Nanobody recognition of a PqqD family protein

A phenylalanine on a helix, with aliphatic side chains, a glutamate and a lysine nearby, marked this site on a PqqD family protein from Alphaproteobacteria. Beside it ran the edge of a strand.

Target sequence: MIHRQGDWVAARVGDEMVMMSVSNGQYLGLNMVGACIWDMLETPKSIDAIEAQLLTQFDVSAETCRAEVAAFIEKLAAQQAIAIDQQ

Starting nanobody: QVQLQESGGGLVQAGGSLRLSCTTSGRGASNMPKSWFRQAPGEEREFVGAINGLFGIIYYADSVKGRFTISRDNAKNTFYLQMNSLKTEDTAVYYCAAANPFLSGYIAEQYDYWGQGTQVTVSS

This is the structural model for those sequences.
């Protein structure tokens, strides 16, 4: 399960999103798809659930969707914006 | 390791056209989100346009909308910027860049891989 963590706050800029962490003094810009994924994580989600929702919204293959979501999740985890429960 | 190489720059008259190419190499590099940035002397790098990985979402800076077109050819691992109706203010070094999916295309600091740049000079 993937869930938000830390003190990241977000603001919309059009269809995109800017996130900032007070404790880290860092920011992260998300495009429209990234913003959609962050919205989904208002509650904990599996990577399968994220993929399934993106496949309803975008005309991409499941393989492409999984690969790009996984890379993004790793980026968010590295920035301490999310944590992954590996049970 | 991902590597990017730009080509196609040169001298062109105002009103003219150029097509820039960005060839990628390295495992998985052709599928990464890519963007074009440009930098004039004494200025910060400016966003030009981006394509969001294999989701294919394309977007442009307001200053180039209607004049520049982004495309790619995955079979050739090549990412293009077609520049039409060029103006002297388009003179700059143009860079292609690649990053993780779903990050904002406008923020240069979020791009992990950069080409060496190609000079575009638009004469009046």
């Amino acid at each position: 399960m993937i869930h938000r963590q830390g003190d990241w706050v977000a603001a919309r800029v059009g269809d995109e999103m800017v996130m900032m962490s007070v404790s880290n003094g860092q920011y992260l810009g998300l495009n429209m798809v990234g913003a959609c994924i962050w919205d989904m994580l208002e509650t904990p989600k599996s990577i399968d659930a994220i993929e399934a929702q993106l496949l309803t919204q975008f005309d991409v293959s499941a393989e492409t969707c999984r690969a790009e979501v996984a890379a993004f999740i790793e980026k968010l985890a590295a920035q301490q914006a999310i944590a992954i429960d590996q049970q | 390791q991902v590597q990017l190489q730009e080509s196609g720059g040169g001298l062109v008259q105002a009103g003219g056209s150029l097509r820039l190419s960005c060839t990628t190499s390295g495992r998985g590099a052709s599928n990464m989100p890519k963007s074009w940035f440009r930098q004039a002397p004494g200025e910060e790098r400016e966003f030009v346009g981006a394509i969001n990985g294999l989701f294919g979402i394309i977007y442009y800076a307001d200053s180039v909308k209607g004049r520049f077109t982004i495309s790619r050819d995955n079979a050739k691992n090549t990412f293009y910027l077609q520049m039409n109706s060029l103006k002297t203010e388009d003179t700059a070094v143009y860079y292609c860049a690649a990053a993780n999916p779903f990050l904002s295309g406008y923020i240069a600091e979020q791009y992990d891989y950069w080409g060496q740049g190609t000079q575009v000079t638009v004469s009046s």

All structures and binding outcomes here were computed predictions, not measurements. Residues are numbered sequentially along each chain, without an antibody scheme.

At the start, the binder's CDR3 loop placed Phe102 against that phenylalanine, target Phe72, while CDR2 lay near target Val60 and Thr64. Each round altered the best design so far, and substitutions were carried forward only where stated.

Round 1. G53W+L54A+I57K+I107V replaced binder Leu54, which met target Thr64 and Glu68, binder Ile107, which lay on target Tyr27, and the binder's peripheral Gly53 and Ile57. The model rated the interface about equally strong. Ala54 and Val107 lost contact, but Trp53 reached target Val60, Thr64 and Glu68, perhaps compensating.

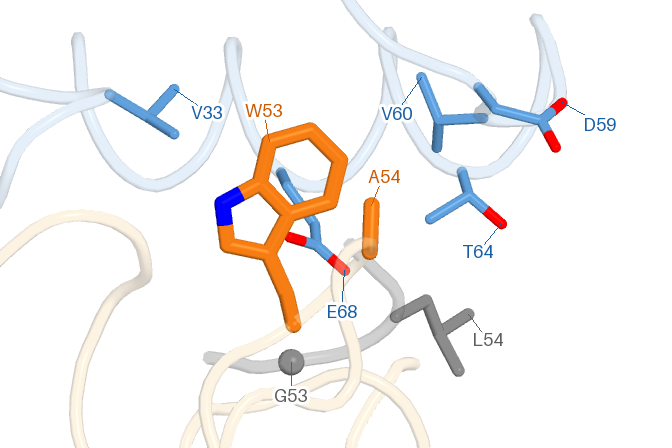
G53W and L54A near target Val60, Thr64 and Glu68, with old side chains gray, new ones orange and target residues blue. Each close-up shows one of several predicted models, with close polar atoms joined by dashes; the text counts only contacts that most of the models share.

Round 2. G53Y+L54H+I107Q changed the binder residues beside target Glu68, Thr64 and Tyr27, respectively. The variant behaved as a poorer binder in the prediction. No reliable pose emerged, though trading two aliphatic side chains for polar ones may have cost packing.

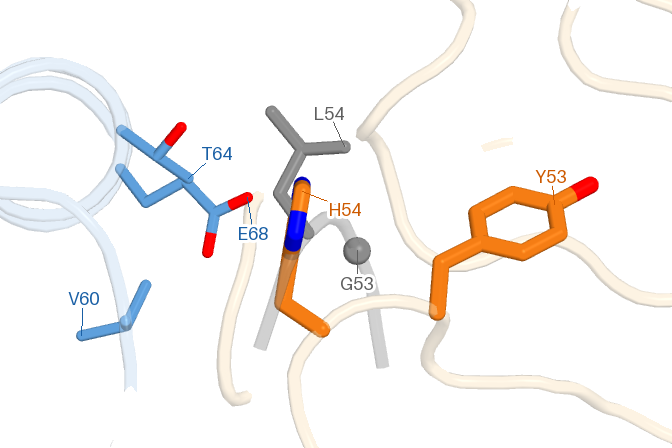
L54H and G53Y near target Val60, Thr64 and Glu68.

Round 3. P101V+L103F+Y106F altered CDR3, where Pro101 rested on target Glu68 and Ala71, Leu103 on target Leu28 and Phe72, and Tyr106 on target Glu16. This sequence was predicted to bind more loosely. Its placement was uncertain; losing the proline ring possibly relaxed the loop.

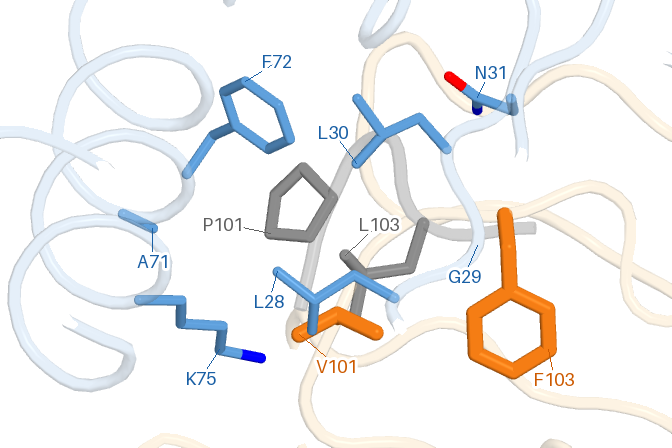
L103F and P101V near target Leu28, Ala71 and Phe72.

Round 4. N100H+P101V+G105P+Q110N replaced the same proline, the lightly engaged binder Asn100 and Gly105, and binder Gln110, which hydrogen-bonded to the backbone of target Gly29. Compared with the best design so far, it produced looser modelled binding. Without a dependable pose, an altered loop shape from exchanging proline and glycine residues remained only a guess.

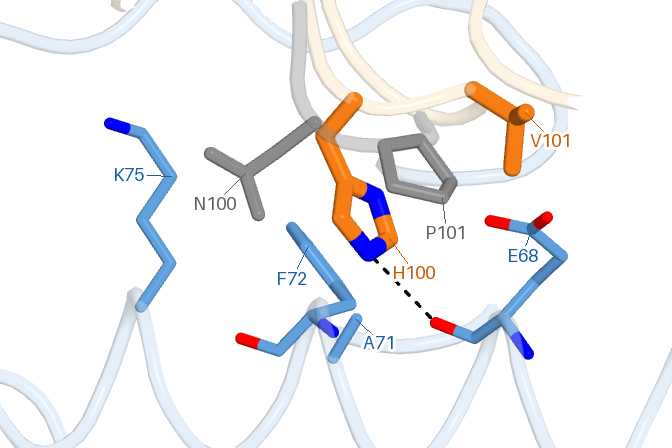
P101V and N100H near target Glu68, Ala71 and Lys75.

Round 5. F55L+F102L+L103I changed binder Phe55, on a patch including target Val33, Phe58 and Val60, binder Phe102, lodged among target Val33, Ile37, Val69 and Phe72, and its neighbor Leu103. Engagement was expected to be severely impaired. The binder could not be placed confidently, suggesting that hydrophobic character alone could not replace side-chain size and shape.

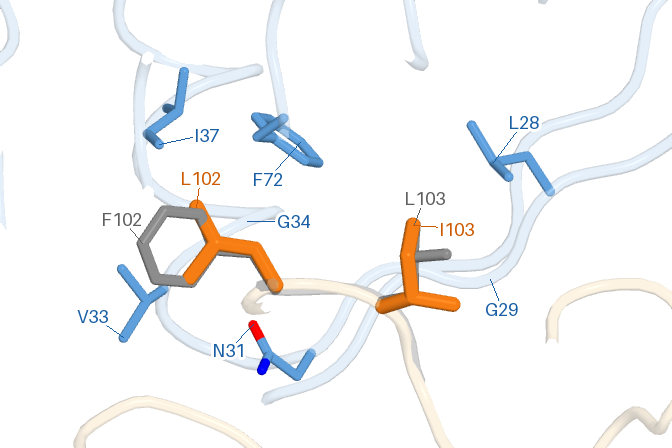
F102L and L103I near target Val33, Ile37 and Phe72.

Round 6. I57K+N100H replaced binder Ile57, which grazed target Met32, Val33 and Phe58, and binder Asn100, which grazed target Ala71 and Lys75. When the pair was introduced, predicted binding improved, and both were carried forward. Lys57 made no lasting contact, whereas His100 settled against target Ala71 and Lys75, and binder Ser104 gained a hydrogen bond to the target's Leu30 backbone. The broader imidazole ring plausibly covered the helix better, although neither substitution was tested alone.

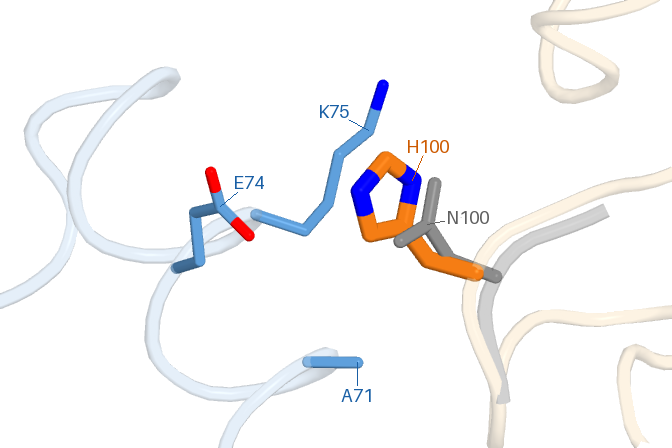
N100H near target Ala71, Glu74 and Lys75.

Round 7. F102P+Y106L replaced binder Phe102, which filled the hydrophobic pocket and paired its backbone with target Asn31, and binder Tyr106, now only brushing target Glu16. The model indicated a much weaker interface. It gave no trustworthy pose. Proline lacks both an aromatic ring and a backbone NH, so it probably suited this pocket poorly.

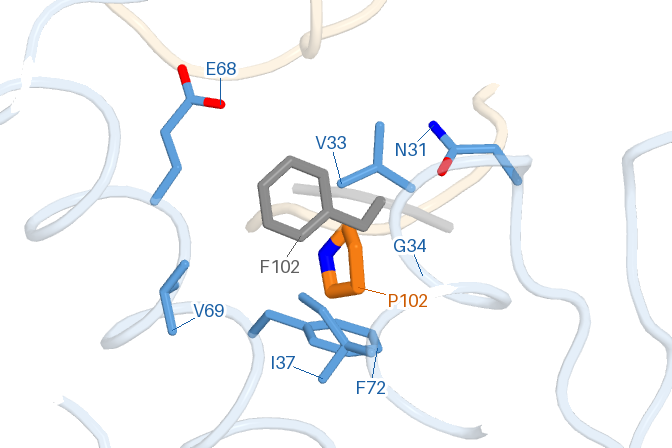
F102P, laid onto the earlier pose, near target Asn31, Ile37 and Phe72.

Round 8. L54K+F55G+Y106H+Q110D replaced the CDR2 pair lying on target Val33, Phe58, Val60, Thr64 and Glu68, along with the binder residues beside target Glu16 and Gly29. The variant behaved as an improved binder in the model and became the best design so far. The pose shifted: Lys54 and Gly55 left the interface, while binder His100 hydrogen-bonded to the backbones of target Glu68 and Phe72. Asp110 kept the bond to target Gly29, and His106 stayed marginal. Better seating of CDR3 may have outweighed the lost CDR2 packing.

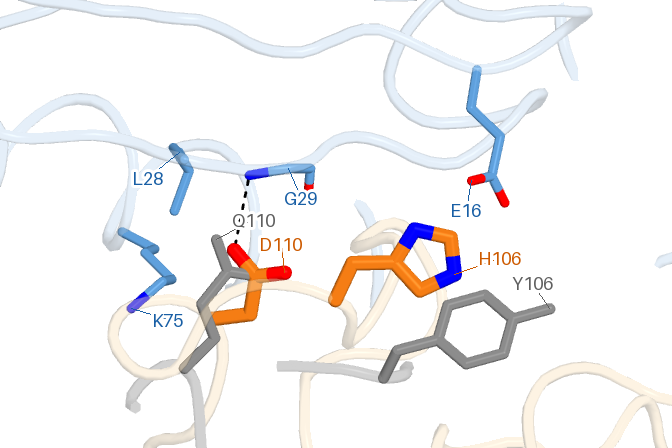
Q110D and Y106H near target Glu16, Gly29 and Lys75.

Round 9. P33I+G55F+H106Y changed binder Pro33 and Gly55, neither in steady contact, and binder His106, at the fringe of target Glu16. The sequence was predicted to bind more loosely. Ile33 and Phe55 found no partner, and binder Phe102 lost its contact with target Leu54, but these small changes did not clearly explain the result.

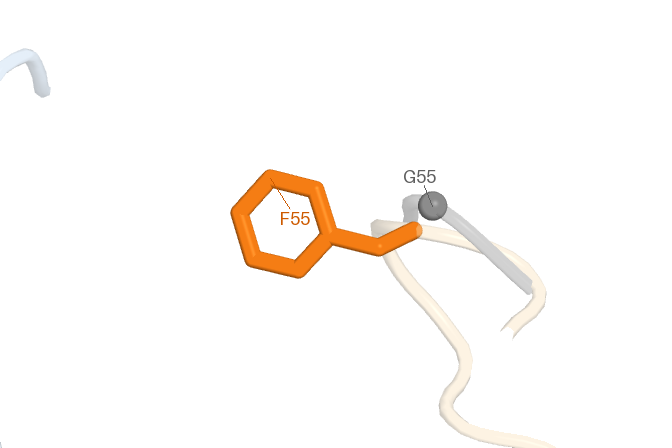
G55F, with the old binder laid onto the new pose and no target residue close enough to draw.

Round 10. F102Y+S104T+E109D+D110I altered the binder's pocket residue, its Ser104 and Asp110, both bonded to target Gly29, and its Glu109, whose backbone bonded to target Lys75. Against the best design so far, it produced far looser computed binding. No pose was reliable; disturbing the pocket and strand contacts together was a possible cause.

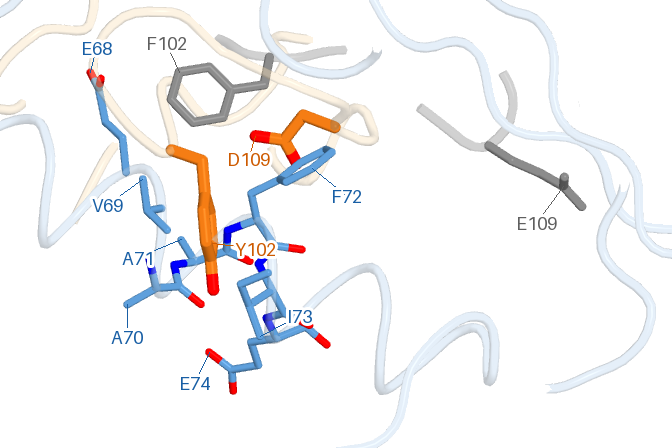
F102Y and E109D, laid onto the earlier pose, near target Glu68, Val69 and Phe72.

Round 11. K54L+G55F restored the starting residues at two CDR2 positions that had no steady contact. Engagement was expected to be greatly impaired. Binder Leu54 reached target Val33 and binder Phe55 reached target Phe58 and Val60, but binder His100 lost both hydrogen bonds to the helix backbone. In this background, CDR2 packing apparently competed with the seating of CDR3.

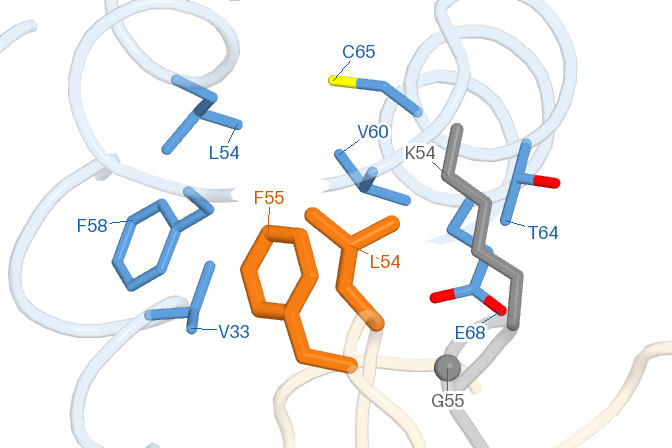
G55F and K54L near target Val33, Phe58 and Val60, with the old binder laid onto the new pose.

Round 12. H100Y+F102Y+I107G replaced the binder's helix-bonding histidine, its pocket phenylalanine and its Ile107, which covered target Tyr27 and Leu28. With these introduced, predicted binding weakened. Tyr102 still occupied the pocket and hydrogen-bonded to target Glu68. Tyr100, however, lacked the histidine's bonds and Gly107 lost touch with the strand, either of which could account for the decline.

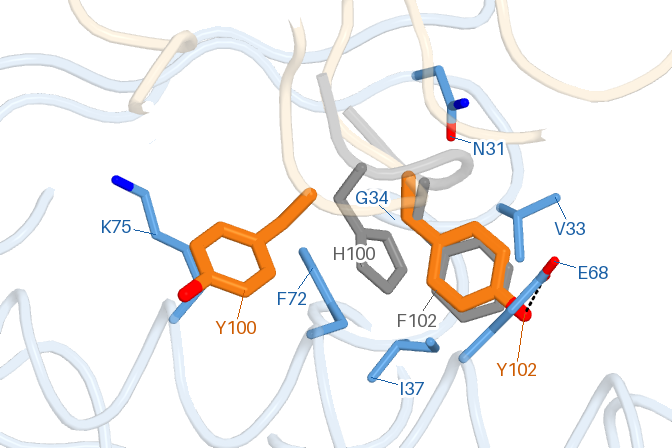
F102Y and H100Y near target Ile37, Glu68, Phe72 and Lys75.

Round 13. L103F+I107A+E109D+D110Q changed binder Leu103, set against target Leu28, Phe72 and Lys75, and three binder residues contacting target Tyr27 to Gly29 and Lys75. The model indicated a much weaker interface. Phe103 and Asp109 added contacts, yet Ala107 lost target Leu28 and Gln110 kept only its hydrogen bond to target Gly29. Thinner strand packing or the lost negative charge may have mattered.

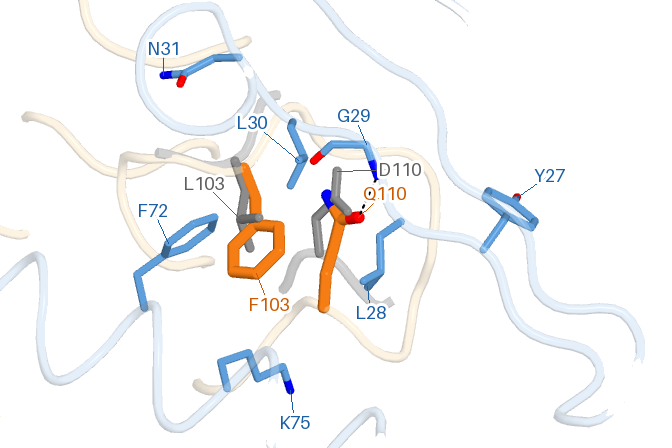
L103F and D110Q near target Leu28, Gly29 and Phe72.

Round 14. G28N+H100D+L103F+I107F replaced the binder's noncontacting Gly28, its helix-bonded His100, and its Leu103 and Ile107, both on target Leu28. The variant behaved in the model much like the best design so far. Asp100 gave up the helix bonds, while Phe103 reached target Leu30 and Leu76, and Phe107 spread over target Val18 and Tyr27 to Gly29. Wider aromatic packing possibly offset the loss.

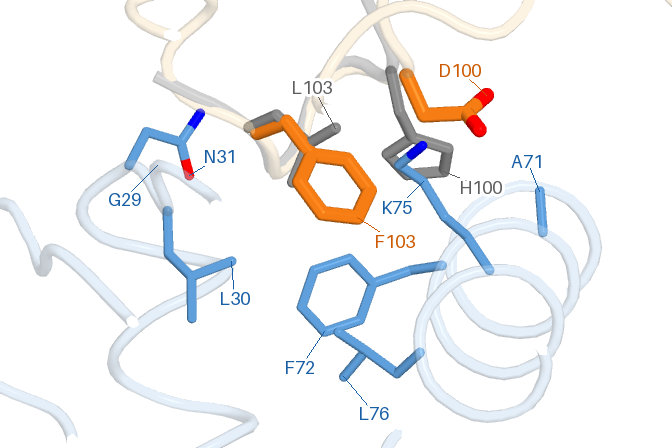
L103F and H100D near target Leu30, Ala71, Phe72 and Leu76.

Round 15. H106Y+D110N changed binder His106, scarcely touching target Glu16, and binder Asp110, bonded to target Gly29. The sequence was predicted to bind far more loosely. Asn110 retained that bond, but binder Ile107 lost target Leu28 and binder Glu109 lost target Lys75. Removing a negative charge near that lysine was one plausible cause, though the tyrosine could have contributed.

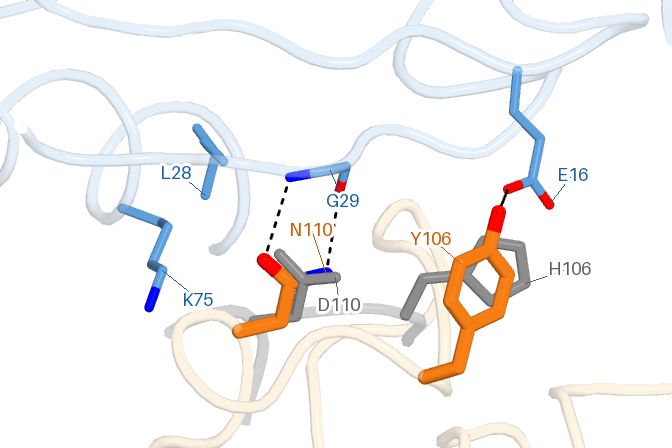
D110N and H106Y near target Glu16, Gly29 and Lys75.

Round 16. F102S+S104K+E109A replaced the binder residues holding the target's pocket, Gly29 and Lys75, respectively. Relative to the best design so far, it produced far looser modelled binding. No convincing pose remained. Serine would likely leave the pocket unfilled, and lysine might crowd the strand.

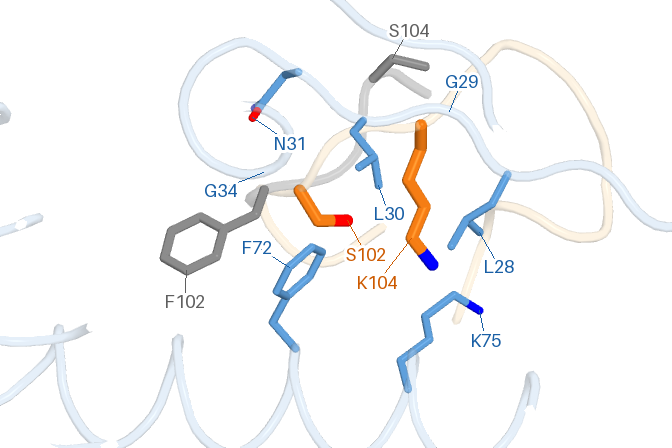
F102S and S104K, laid onto the earlier pose, near target Gly29, Asn31 and Phe72.

Round 17. L103H+S104Y changed binder Leu103, against target Leu28, Phe72 and Lys75, and binder Ser104, close against target Gly29 and Leu30. Engagement was expected to suffer greatly. The pose was uncertain, but a polar ring on a hydrophobic patch and a bulky one beside paired backbones were both plausible liabilities.

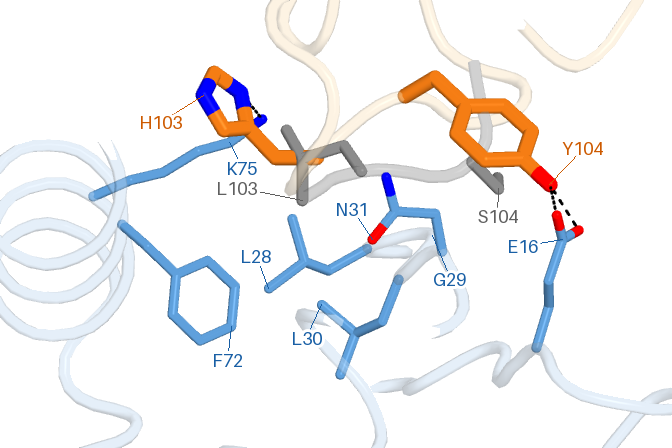
L103H and S104Y near target Leu28, Gly29, Leu30 and Phe72.

Round 18. M32Y+H106Y+D110N combined a substitution at the binder's noncontacting Met32 with the pair beside target Glu16 and Gly29. When these were introduced, predicted binding weakened sharply. Tyr32 only skimmed target Glu68, binder Ile107 left the strand, and binder Glu109 again lost its bond. The resemblance to round 15 pointed to the shared pair.

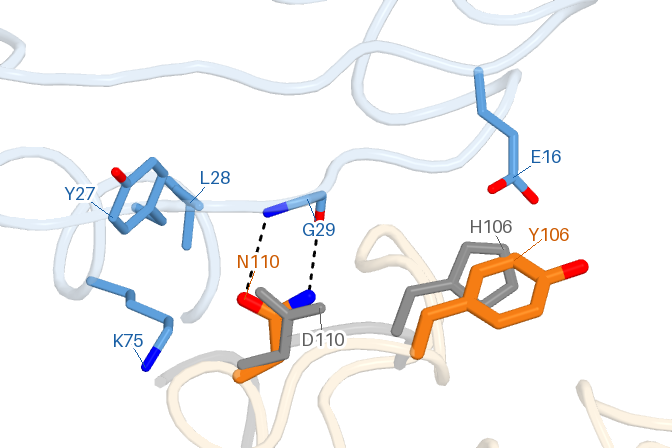
D110N and H106Y near target Glu16, Tyr27, Gly29 and Lys75.

Round 19. P33I+K54L+G55F changed three binder residues without steady target contacts. The model indicated a much stronger interface, and all three were kept. Binder Leu54 met target Thr64, and binder Phe55 met target Val33 and Val60. Binder His100 kept its bonds to the helix backbone and, like binder Asn31, gained a hydrogen bond to target Glu68. Only P33I separated this variant from round 11. Since Ile33 made no steady contact itself, it probably acted indirectly, perhaps reshaping CDR1 so that CDR2 and CDR3 could engage together.

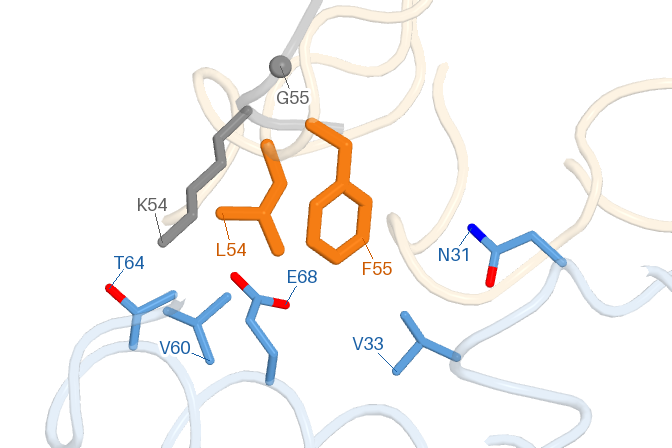
G55F and K54L near target Val33, Val60 and Thr64, with the old binder laid onto the new pose.

The round 19 design was the best overall, with far better predicted binding than the start, from which it differed by P33I+I57K+N100H+Y106H+Q110D.

Final sequence: QVQLQESGGGLVQAGGSLRLSCTTSGRGASNMIKSWFRQAPGEEREFVGAINGLFGKIYYADSVKGRFTISRDNAKNTFYLQMNSLKTEDTAVYYCAAAHPFLSGHIAEDYDYWGQGTQVTVSS

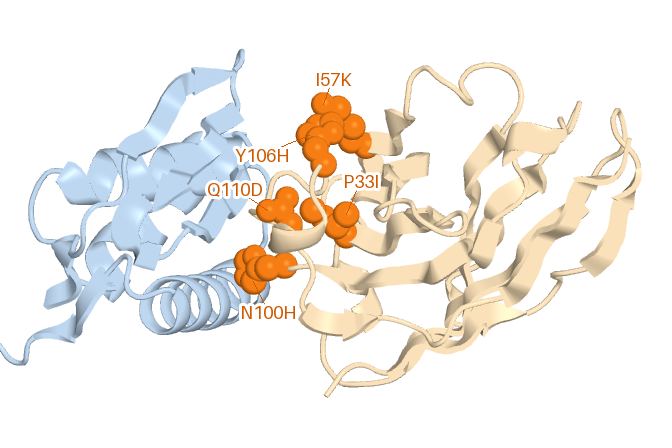
The whole final complex, with the target pale blue, the binder pale orange and side chains differing from the start as orange spheres.

The predictions favored an interface carried by the binder's CDR3: phenylalanine at 102 in the pocket beside target Phe72, a hydrophobic residue at 103, and a small serine at 104 pairing with the target's Gly29 backbone. Around this core they favored histidine at 100 against the helix, proline at 101, a substantial hydrophobic side chain at 107, and His106 together with Asp110. Most of these preferences were inferred from combined substitutions.

Binder Leu54 and Phe55 were favored most with Ile33; in the same background, restoring them beside Pro33 was strongly disfavored, so added contact alone did not guarantee a gain. The predictions argued against combinations that removed the aromatic ring at binder position 102, enlarged Ser104, or paired Tyr106 with Asn110.